The target is a LytTR family DNA-binding domain from a *Limosilactobacillus* transcriptional regulator. The binder is a 120-residue nanobody, numbered sequentially along its chain rather than by an antibody scheme.

Target sequence: MNVNFSNILYISTTKFPHKLKIVTSNGQGEFSGDIKTIEQNYPLFFKASQSSLINLQNVETINTKKRLIKFSNNDYLKYSRSRSKELNNLYKSSQ

Starting binder: QVQLQESGGGLVQAGGSLRLSCAASGSSSSMDYVGWYRQAPGKQRELVAHSTRNGKTIYADSVKGRFTISRDNAKNTVYLQMNSLKPEDTAVYYCNAMSDNIFPEGSSYWGQGTQVTVSS

Co-folded model of the target and the binder:
Amino acid sequence: MNVNFSNILYISTTKFPHKLKIVTSNGQGEFSGDIKTIEQNYPLFFKASQSSLINLQNVETINTKKRLIKFSNNDYLKYSRSRSKELNNLYKSSQ
Amino acid sequence: QVQLQESGGGLVQAGGSLRLSCAASGSSSSMDYVGWYRQAPGKQRELVAHSTRNGKTIYADSVKGRFTISRDNAKNTVYLQMNSLKPEDTAVYYCNAMSDNIFPEGSSYWGQGTQVTVSS
């Protein structure tokens, strides 16, 4: 099954070890992996927290007061405080 | 399989310029997203610049206005023009190429790196 980076909204952990959730514009799925390994192999993802990687190109809005990222499917992810400066700088650059 | 090879690194005085090249070789390659990353000793690897196939670019704040990413699709080569270099730009520079179709196979490739050293 082919998954295009341009369609990915985010990848996040699940309750099962070594199983990640991937959410795209077309739906979602699960696959075996770890956030650290995916980040290293695909550095175009932005690590928003220890549990999540996002595609900055598909971020709809960012609420800096609540530290929430909104995607077009109306999902929200909270990003860690330590990631705030880099996220906002790169998001502004990608506009 | 695709191999990426960086070149153009070296020692340069502050205020100087370097142009890094990253040549892709192998049977077939897809370079939908290309980027430059750098890692200084004791630090984590960080984004320098990134470009999509349709020309959208992103730069780290620390290099904006000084560095320019570009590519020559006919030569399967991506470049990083680095101007007004500073000692804090000293690092090993890596290129990365990624196809838009990232599953089921790993379609992200890293080069071996090229050292850039900026003396004061």

The site spans the target's N-terminal strand and adjoining helix (N2 to S6), a helix and loop (Q40 to L44), and the C-terminal helix (N89 to S94). The binder's CDR3 loop meets the first two regions, while CDR2 and nearby framework reach the third. All structures and binding effects here are computed estimates, untested by experiment.

Each variant is built on and compared with the working design, the best so far.

## Variant 1: Y59L and S107V

Binder Y59, in CDR2, grazes target L90 and S93, while S107, in CDR3, grazes target Y42. The pair's predicted effect on binding is unfavorable.

L59 makes a backbone hydrogen bond to target S93, and V107 stays marginal. Binder K56 and W110 lose hydrogen bonds to the target backbone, which may outweigh the gain.

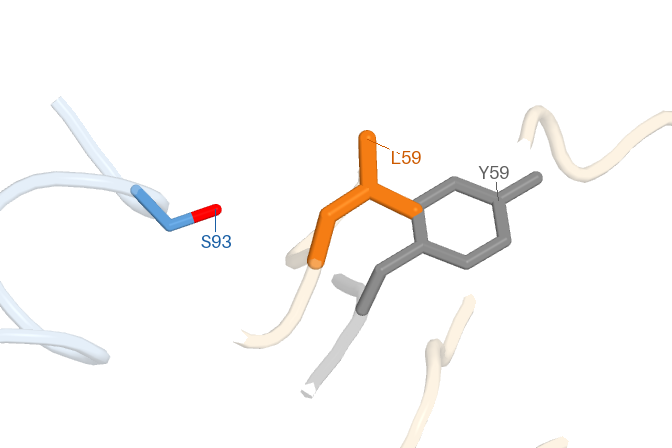
Y59L beside target S93, with the old side chain gray, the new one orange and target residues blue. Throughout, dashed lines are the polar contacts of just the one model drawn; the text counts only contacts that most of the models share.

## Variant 2: N101R and S108G

In CDR3, N101 rests against target N2, while S108 hydrogen-bonds to the backbone of target N41 and leans on Y42. With both substitutions applied, binding is expected to weaken.

R101 only skims the target's N-terminal strand, and G108 has no lasting contact. Glycine removes a side chain and loosens the loop, though either substitution could be responsible.

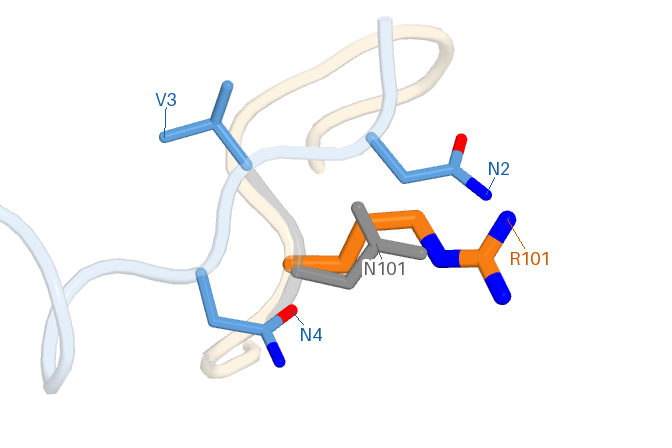
N101R with target N2, V3 and N4.

## Variant 3: M98E

Binder M98, in CDR3, nestles among target F5, Y42 and L44. The M98E form is predicted to grip the target far less tightly.

The model no longer settles on a reliable binding arrangement. Methionine's flexible, nonpolar side chain suits this hydrophobic patch, whereas glutamate would probably pay heavily to bury its charge.

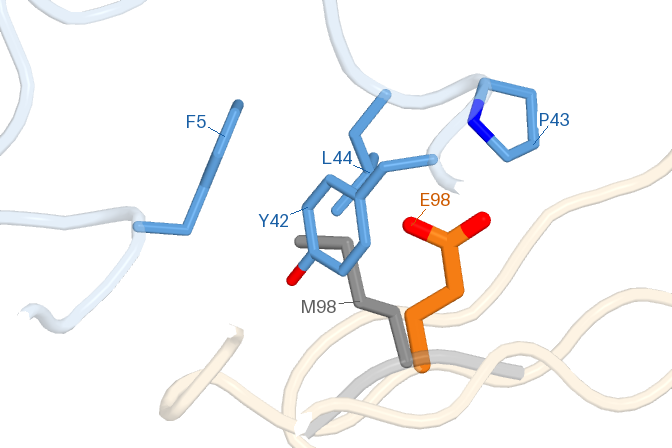
M98E with target F5, Y42, P43 and L44.

## Variant 4: Y33F

Binder Y33, in CDR1, lies against target F5 and L44. Following Y33F, the target should be bound less well than by the working design.

F33 keeps both contacts and adds target S6, while binder K56 and W110 lose hydrogen bonds. The missing hydroxyl had no evident bonding partner on the target, so local contacts do not explain the decline.

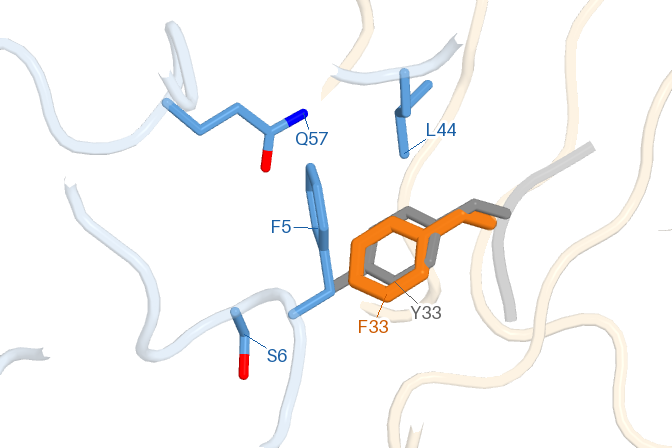
Y33F with target F5, S6, L44 and Q57.

## Variant 5: I58L and G106L

Binder I58, in CDR2, touches target S94, and G106, in CDR3, brushes target Y42. If the binder takes on both leucines, its predicted engagement is severely impaired.

L58 spreads across target L90, S93 and S94, and the L106 backbone bonds to Y42, but binder P104 and W110 lose contacts. The loop may need glycine's flexibility, although the pair cannot establish that. More contacts at the substituted positions need not mean a better design.

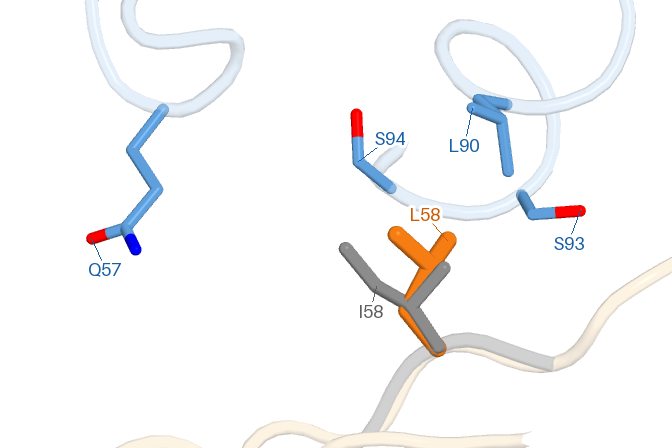
I58L with target Q57, L90, S93 and S94.

## Variant 6: R53K and N101Q

Binder R53, in CDR2, has no consistent target contact, and N101 rests against target N2. The predicted affinity with this pair exceeds that of the working design, and both substitutions are carried forward.

K53 remains unengaged and Q101 merely skims the strand. Elsewhere, binder R45 bonds to the backbone of target Q40, while F103 trades target F31 for M1 and a backbone hydrogen bond to Y42. The benefit may be indirect, and neither substitution can claim it alone.

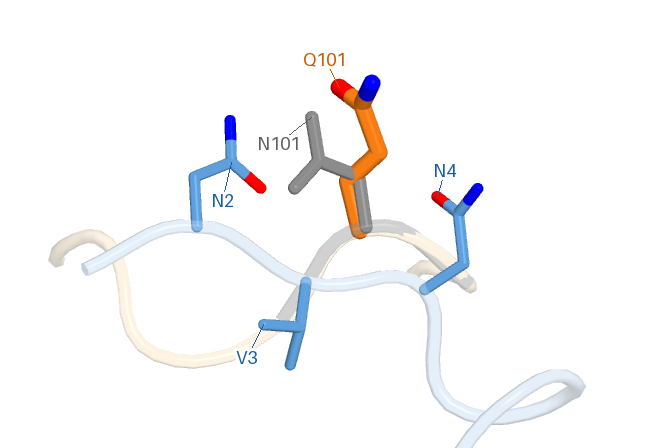
N101Q with target N2, V3 and N4.

## Variant 7: Y33W and S107A

Binder Y33 lies against target F5 and L44, and S107 now hydrogen-bonds to target Y42. The computed effect on binding is strongly unfavorable.

W33 additionally reaches target S6 and Q57, but A107 disengages, and binder R45 and F103 lose their new hydrogen bonds. Tryptophan's bulk and the lost serine hydroxyl are both plausible causes.

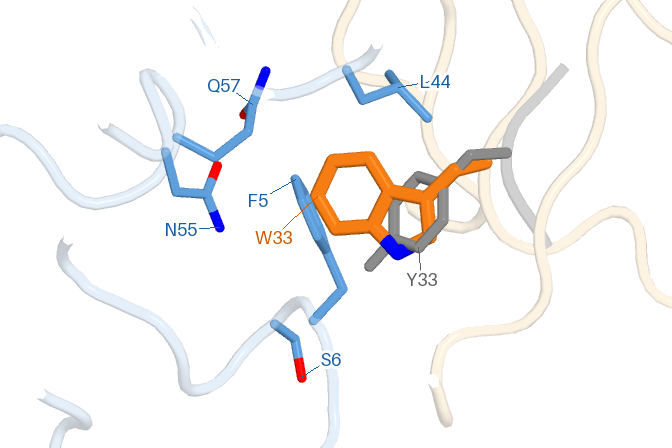
Y33W with target F5, S6, L44, N55 and Q57.

## Variant 8: P104G and S108V

In CDR3, P104 touches target N2, while S108 bonds to the backbone of target N41 and leans on Y42. When both are replaced, predicted binding stays about the same, and the working design is kept.

G104 only brushes target Y42. V108 retains the Y42 contact without the hydrogen bond. Neither proline nor that hydroxyl seems indispensable, though opposing effects could cancel.

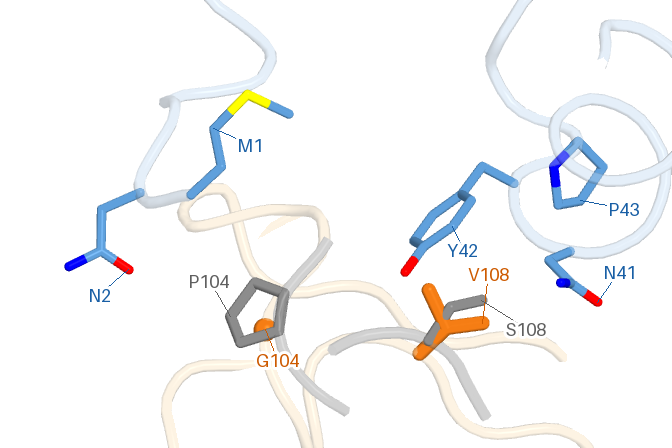
S108V and P104G with target M1, N2, N41, Y42 and P43.

## Variant 9: Y33K

Lysine replaces the binder ring that covers target F5 and L44. The Y33K form has a much weaker predicted grip.

K33 touches only F5, and binder M98 also loses target L44. A slender, charged side chain probably covers this nonpolar surface poorly and gives M98 less support.

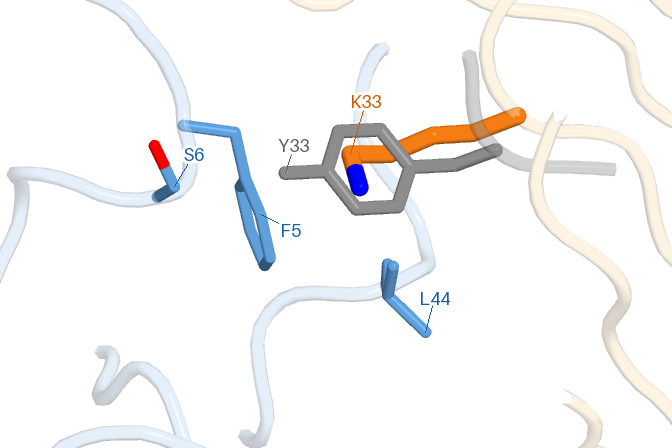
Y33K with target F5, S6 and L44.

## Variant 10: Y33L and I102K

Besides Y33, this variant replaces CDR3's I102, which sits among target F5, I8, Y42 and F45 and pairs backbones with V3. Following both substitutions, the target is expected to be bound far worse.

L33 loses target L44. K102 keeps the backbone pairing but leaves the hydrophobic cluster for target N2. Both positions give up nonpolar contact, which likely accounts for the drop.

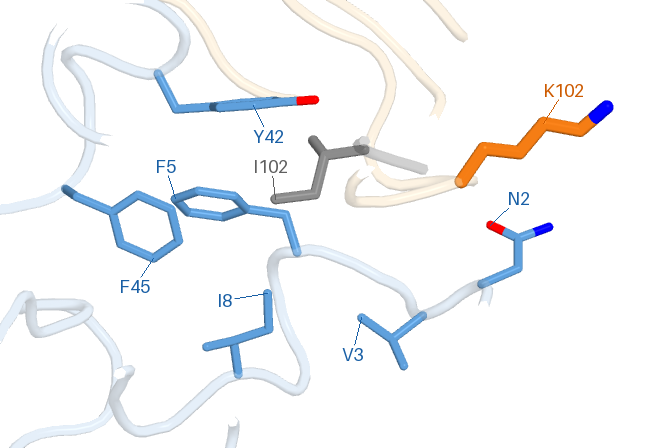
I102K with target N2, V3, F5, I8, Y42 and F45.

## Variant 11: Y59D and S107A

Binder Y59 grazes target L90 and S93, and S107 hydrogen-bonds to target Y42. With these substitutions, modeled engagement is impaired.

D59 remains peripheral, A107 cannot offer a side-chain hydrogen bond, and binder F103 loses its packing against target Y42 and F45. CDR3 may be less well seated, though aspartate could also contribute.

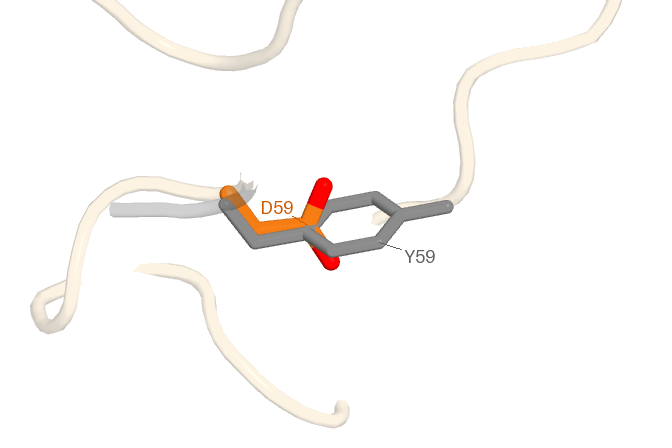
Y59D, with no target residue close enough to be drawn.

## Variant 12: N96Y and I102S

At the base of CDR3, N96 touches target P43, while I102 occupies the hydrophobic cluster. The pair's predicted affinity trails that of the working design.

Y96 adds contact with target L44. S102 makes a backbone hydrogen bond to target Y42 but loses the cluster and the V3 pairing. Serine is probably too small and polar to stand in for isoleucine, and tyrosine's separate effect is unknown.

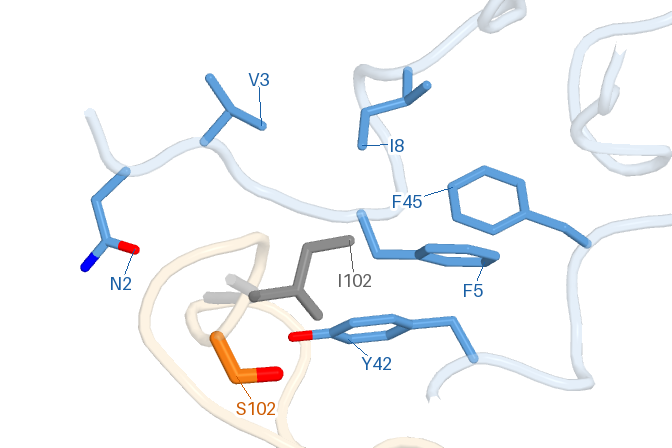
I102S with target N2, V3, F5, I8, Y42 and F45.

## Variant 13: I102E and S107I

Binder I102 contacts the cluster around target F5, and S107 bonds to target Y42. The predicted effect on binding is markedly unfavorable.

E102 only grazes target N2, I107 only grazes Y42, and binder F103 takes over the pairing with target V3. As with lysine, a charge at 102 appears to be excluded from the cluster, though the lost serine bond may matter too.

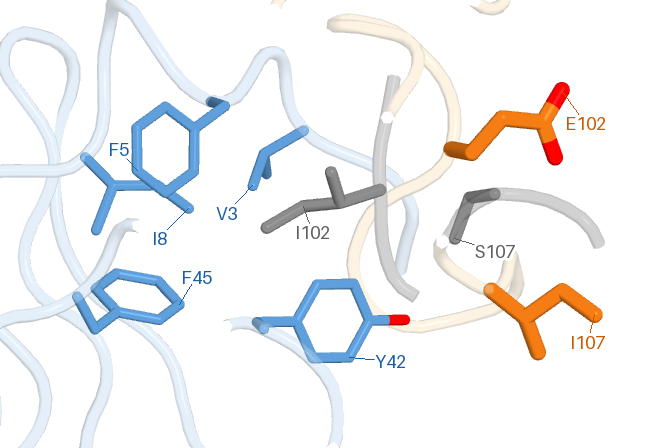
I102E and S107I with target V3, F5, I8, Y42 and F45.

## Variant 14: S108K

Binder S108 bonds to the backbone of target N41 and leans on Y42. When S108K is applied, the modeled interaction weakens.

K108 preserves both contacts, yet binder R45 and K56 lose hydrogen bonds and N96 leaves target P43. Since valine is tolerated in variant 8, lysine's length or charge may be unsettling the interface.

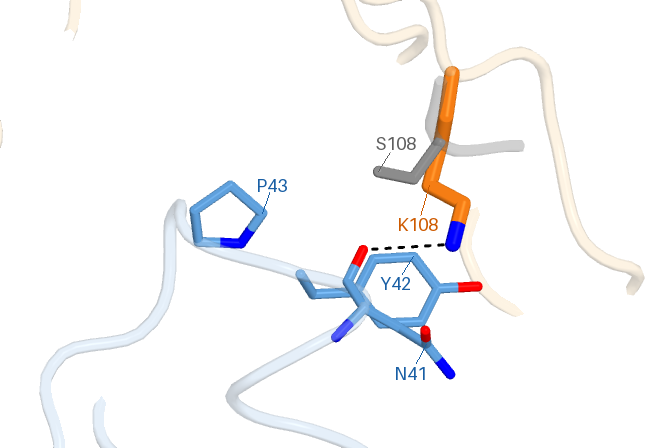
S108K with target N41, Y42 and P43.

## Variant 15: N96D and D100I

Binder N96 touches target P43. D100, in CDR3, touches target N4 and hydrogen-bonds to the backbone of F5 and to both backbone and side chain of S6. This form is predicted to hold the target far less tightly.

No reliable binding arrangement emerges. Aspartate suits the exposed backbone NH groups at a helix's start, which isoleucine's side chain cannot satisfy. The new charge at 96 may also be costly.

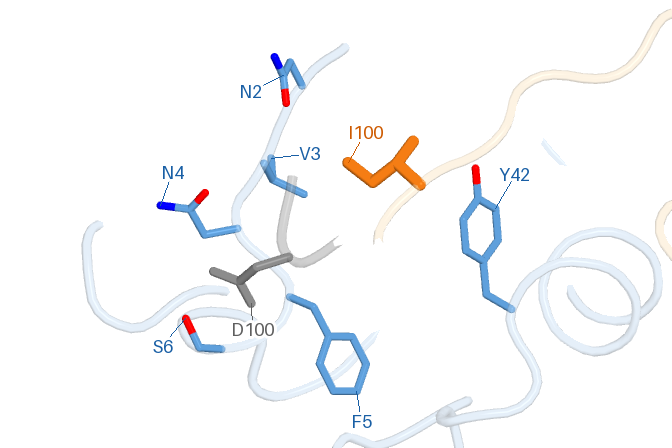
D100I laid onto the earlier design's pose, with target N2, V3, N4, F5, S6 and Y42.

## Variant 16: P104V

Binder P104 rests against target N2. Following P104V, the target is predicted to be bound better, and the variant becomes the working design.

V104 keeps that contact, and binder Q101 now touches and hydrogen-bonds to N2. Valine favors an extended backbone, unlike flexible glycine, and has the NH that proline lacks, so it may align the loop better with the target's strand.

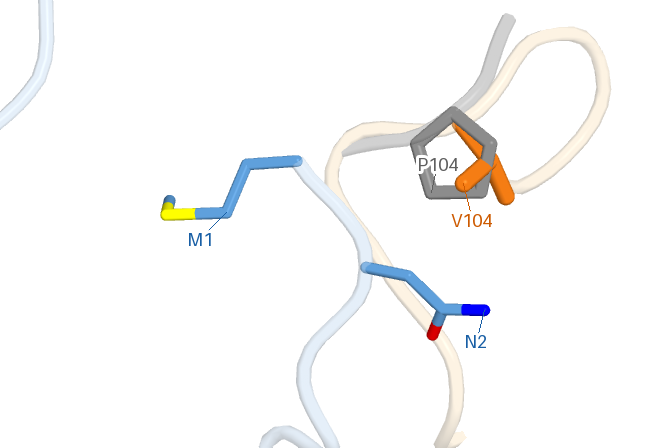
P104V with target M1 and N2.

## Variant 17: M31L and S99P

Neither M31, in CDR1, nor S99, in CDR3, makes lasting contact with the target. If the binder takes on both substitutions, its engagement is expected to be enhanced, so both are carried forward.

Neither new residue engages the target either. However, binder V104 now touches and pairs backbones with target M1, and T52 reaches target Q57, while I102 loses target I8 and F45. Proline may stiffen CDR3 in a useful shape, but its effect cannot be separated from leucine's.

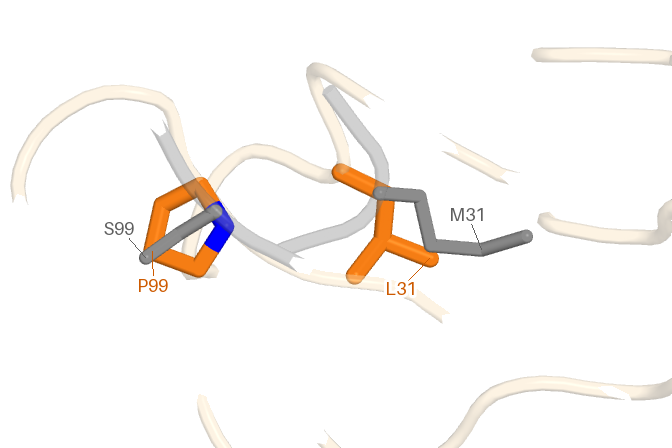
M31L and S99P, with no target residue close enough to be drawn.

## Variant 18: Q101A and S107L

Binder Q101 hydrogen-bonds to target N2, and S107 now bonds to both target N41 and Y42. The computed affinity with this pair falls far below that of the working design.

A101 only skims target V3 and N4, and L107 only skims N41 and Y42. Losing polar attachments on both sides of the loop is the likely cause.

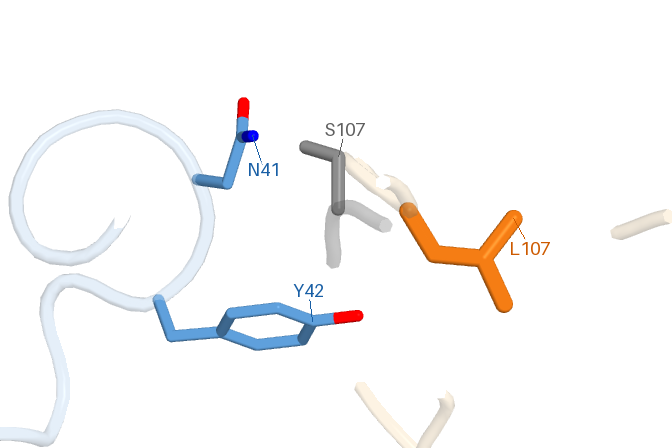
S107L with target N41 and Y42.

## The resulting design

The best design is variant 17, carrying M31L, R53K, S99P, N101Q and P104V. Its modeled interface is confident, and its predicted binding is far better than the starting binder's.

Final sequence: QVQLQESGGGLVQAGGSLRLSCAASGSSSSLDYVGWYRQAPGKQRELVAHSTKNGKTIYADSVKGRFTISRDNAKNTVYLQMNSLKPEDTAVYYCNAMPDQIFVEGSSYWGQGTQVTVSS

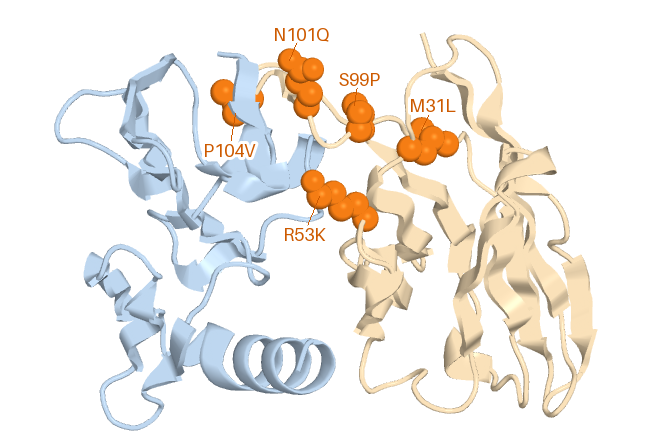
The final complex, with the target pale blue, the binder pale orange and side chains that differ from the start as orange spheres.

## What this target wants

The predictions favor nonpolar cover over target F5, Y42 and L44, supplied by binder Y33, M98 and I102. Methionine far outperforms glutamate at 98, and tyrosine beats even phenylalanine at 33. Isoleucine looks preferable at 102, although its replacements all come in pairs.

Around this core, the models favor polar partners: binder D100 for target F5 and S6, Q101 for N2, and S107 for N41 and Y42. These preferences also rest on paired substitutions. Valine at 104 has direct support and, in the final model, joins I102 in pairing backbones with the target's N-terminus. Small residues seem to suit 106 and 108, and L31 with P99 appears to help without touching the target.

For predicted binding, avoid charge at 33, 98 and 102, lysine at 108, and nonpolar replacements for D100 or S107. Judge added bulk by the whole interface, since new local contacts often come with losses elsewhere.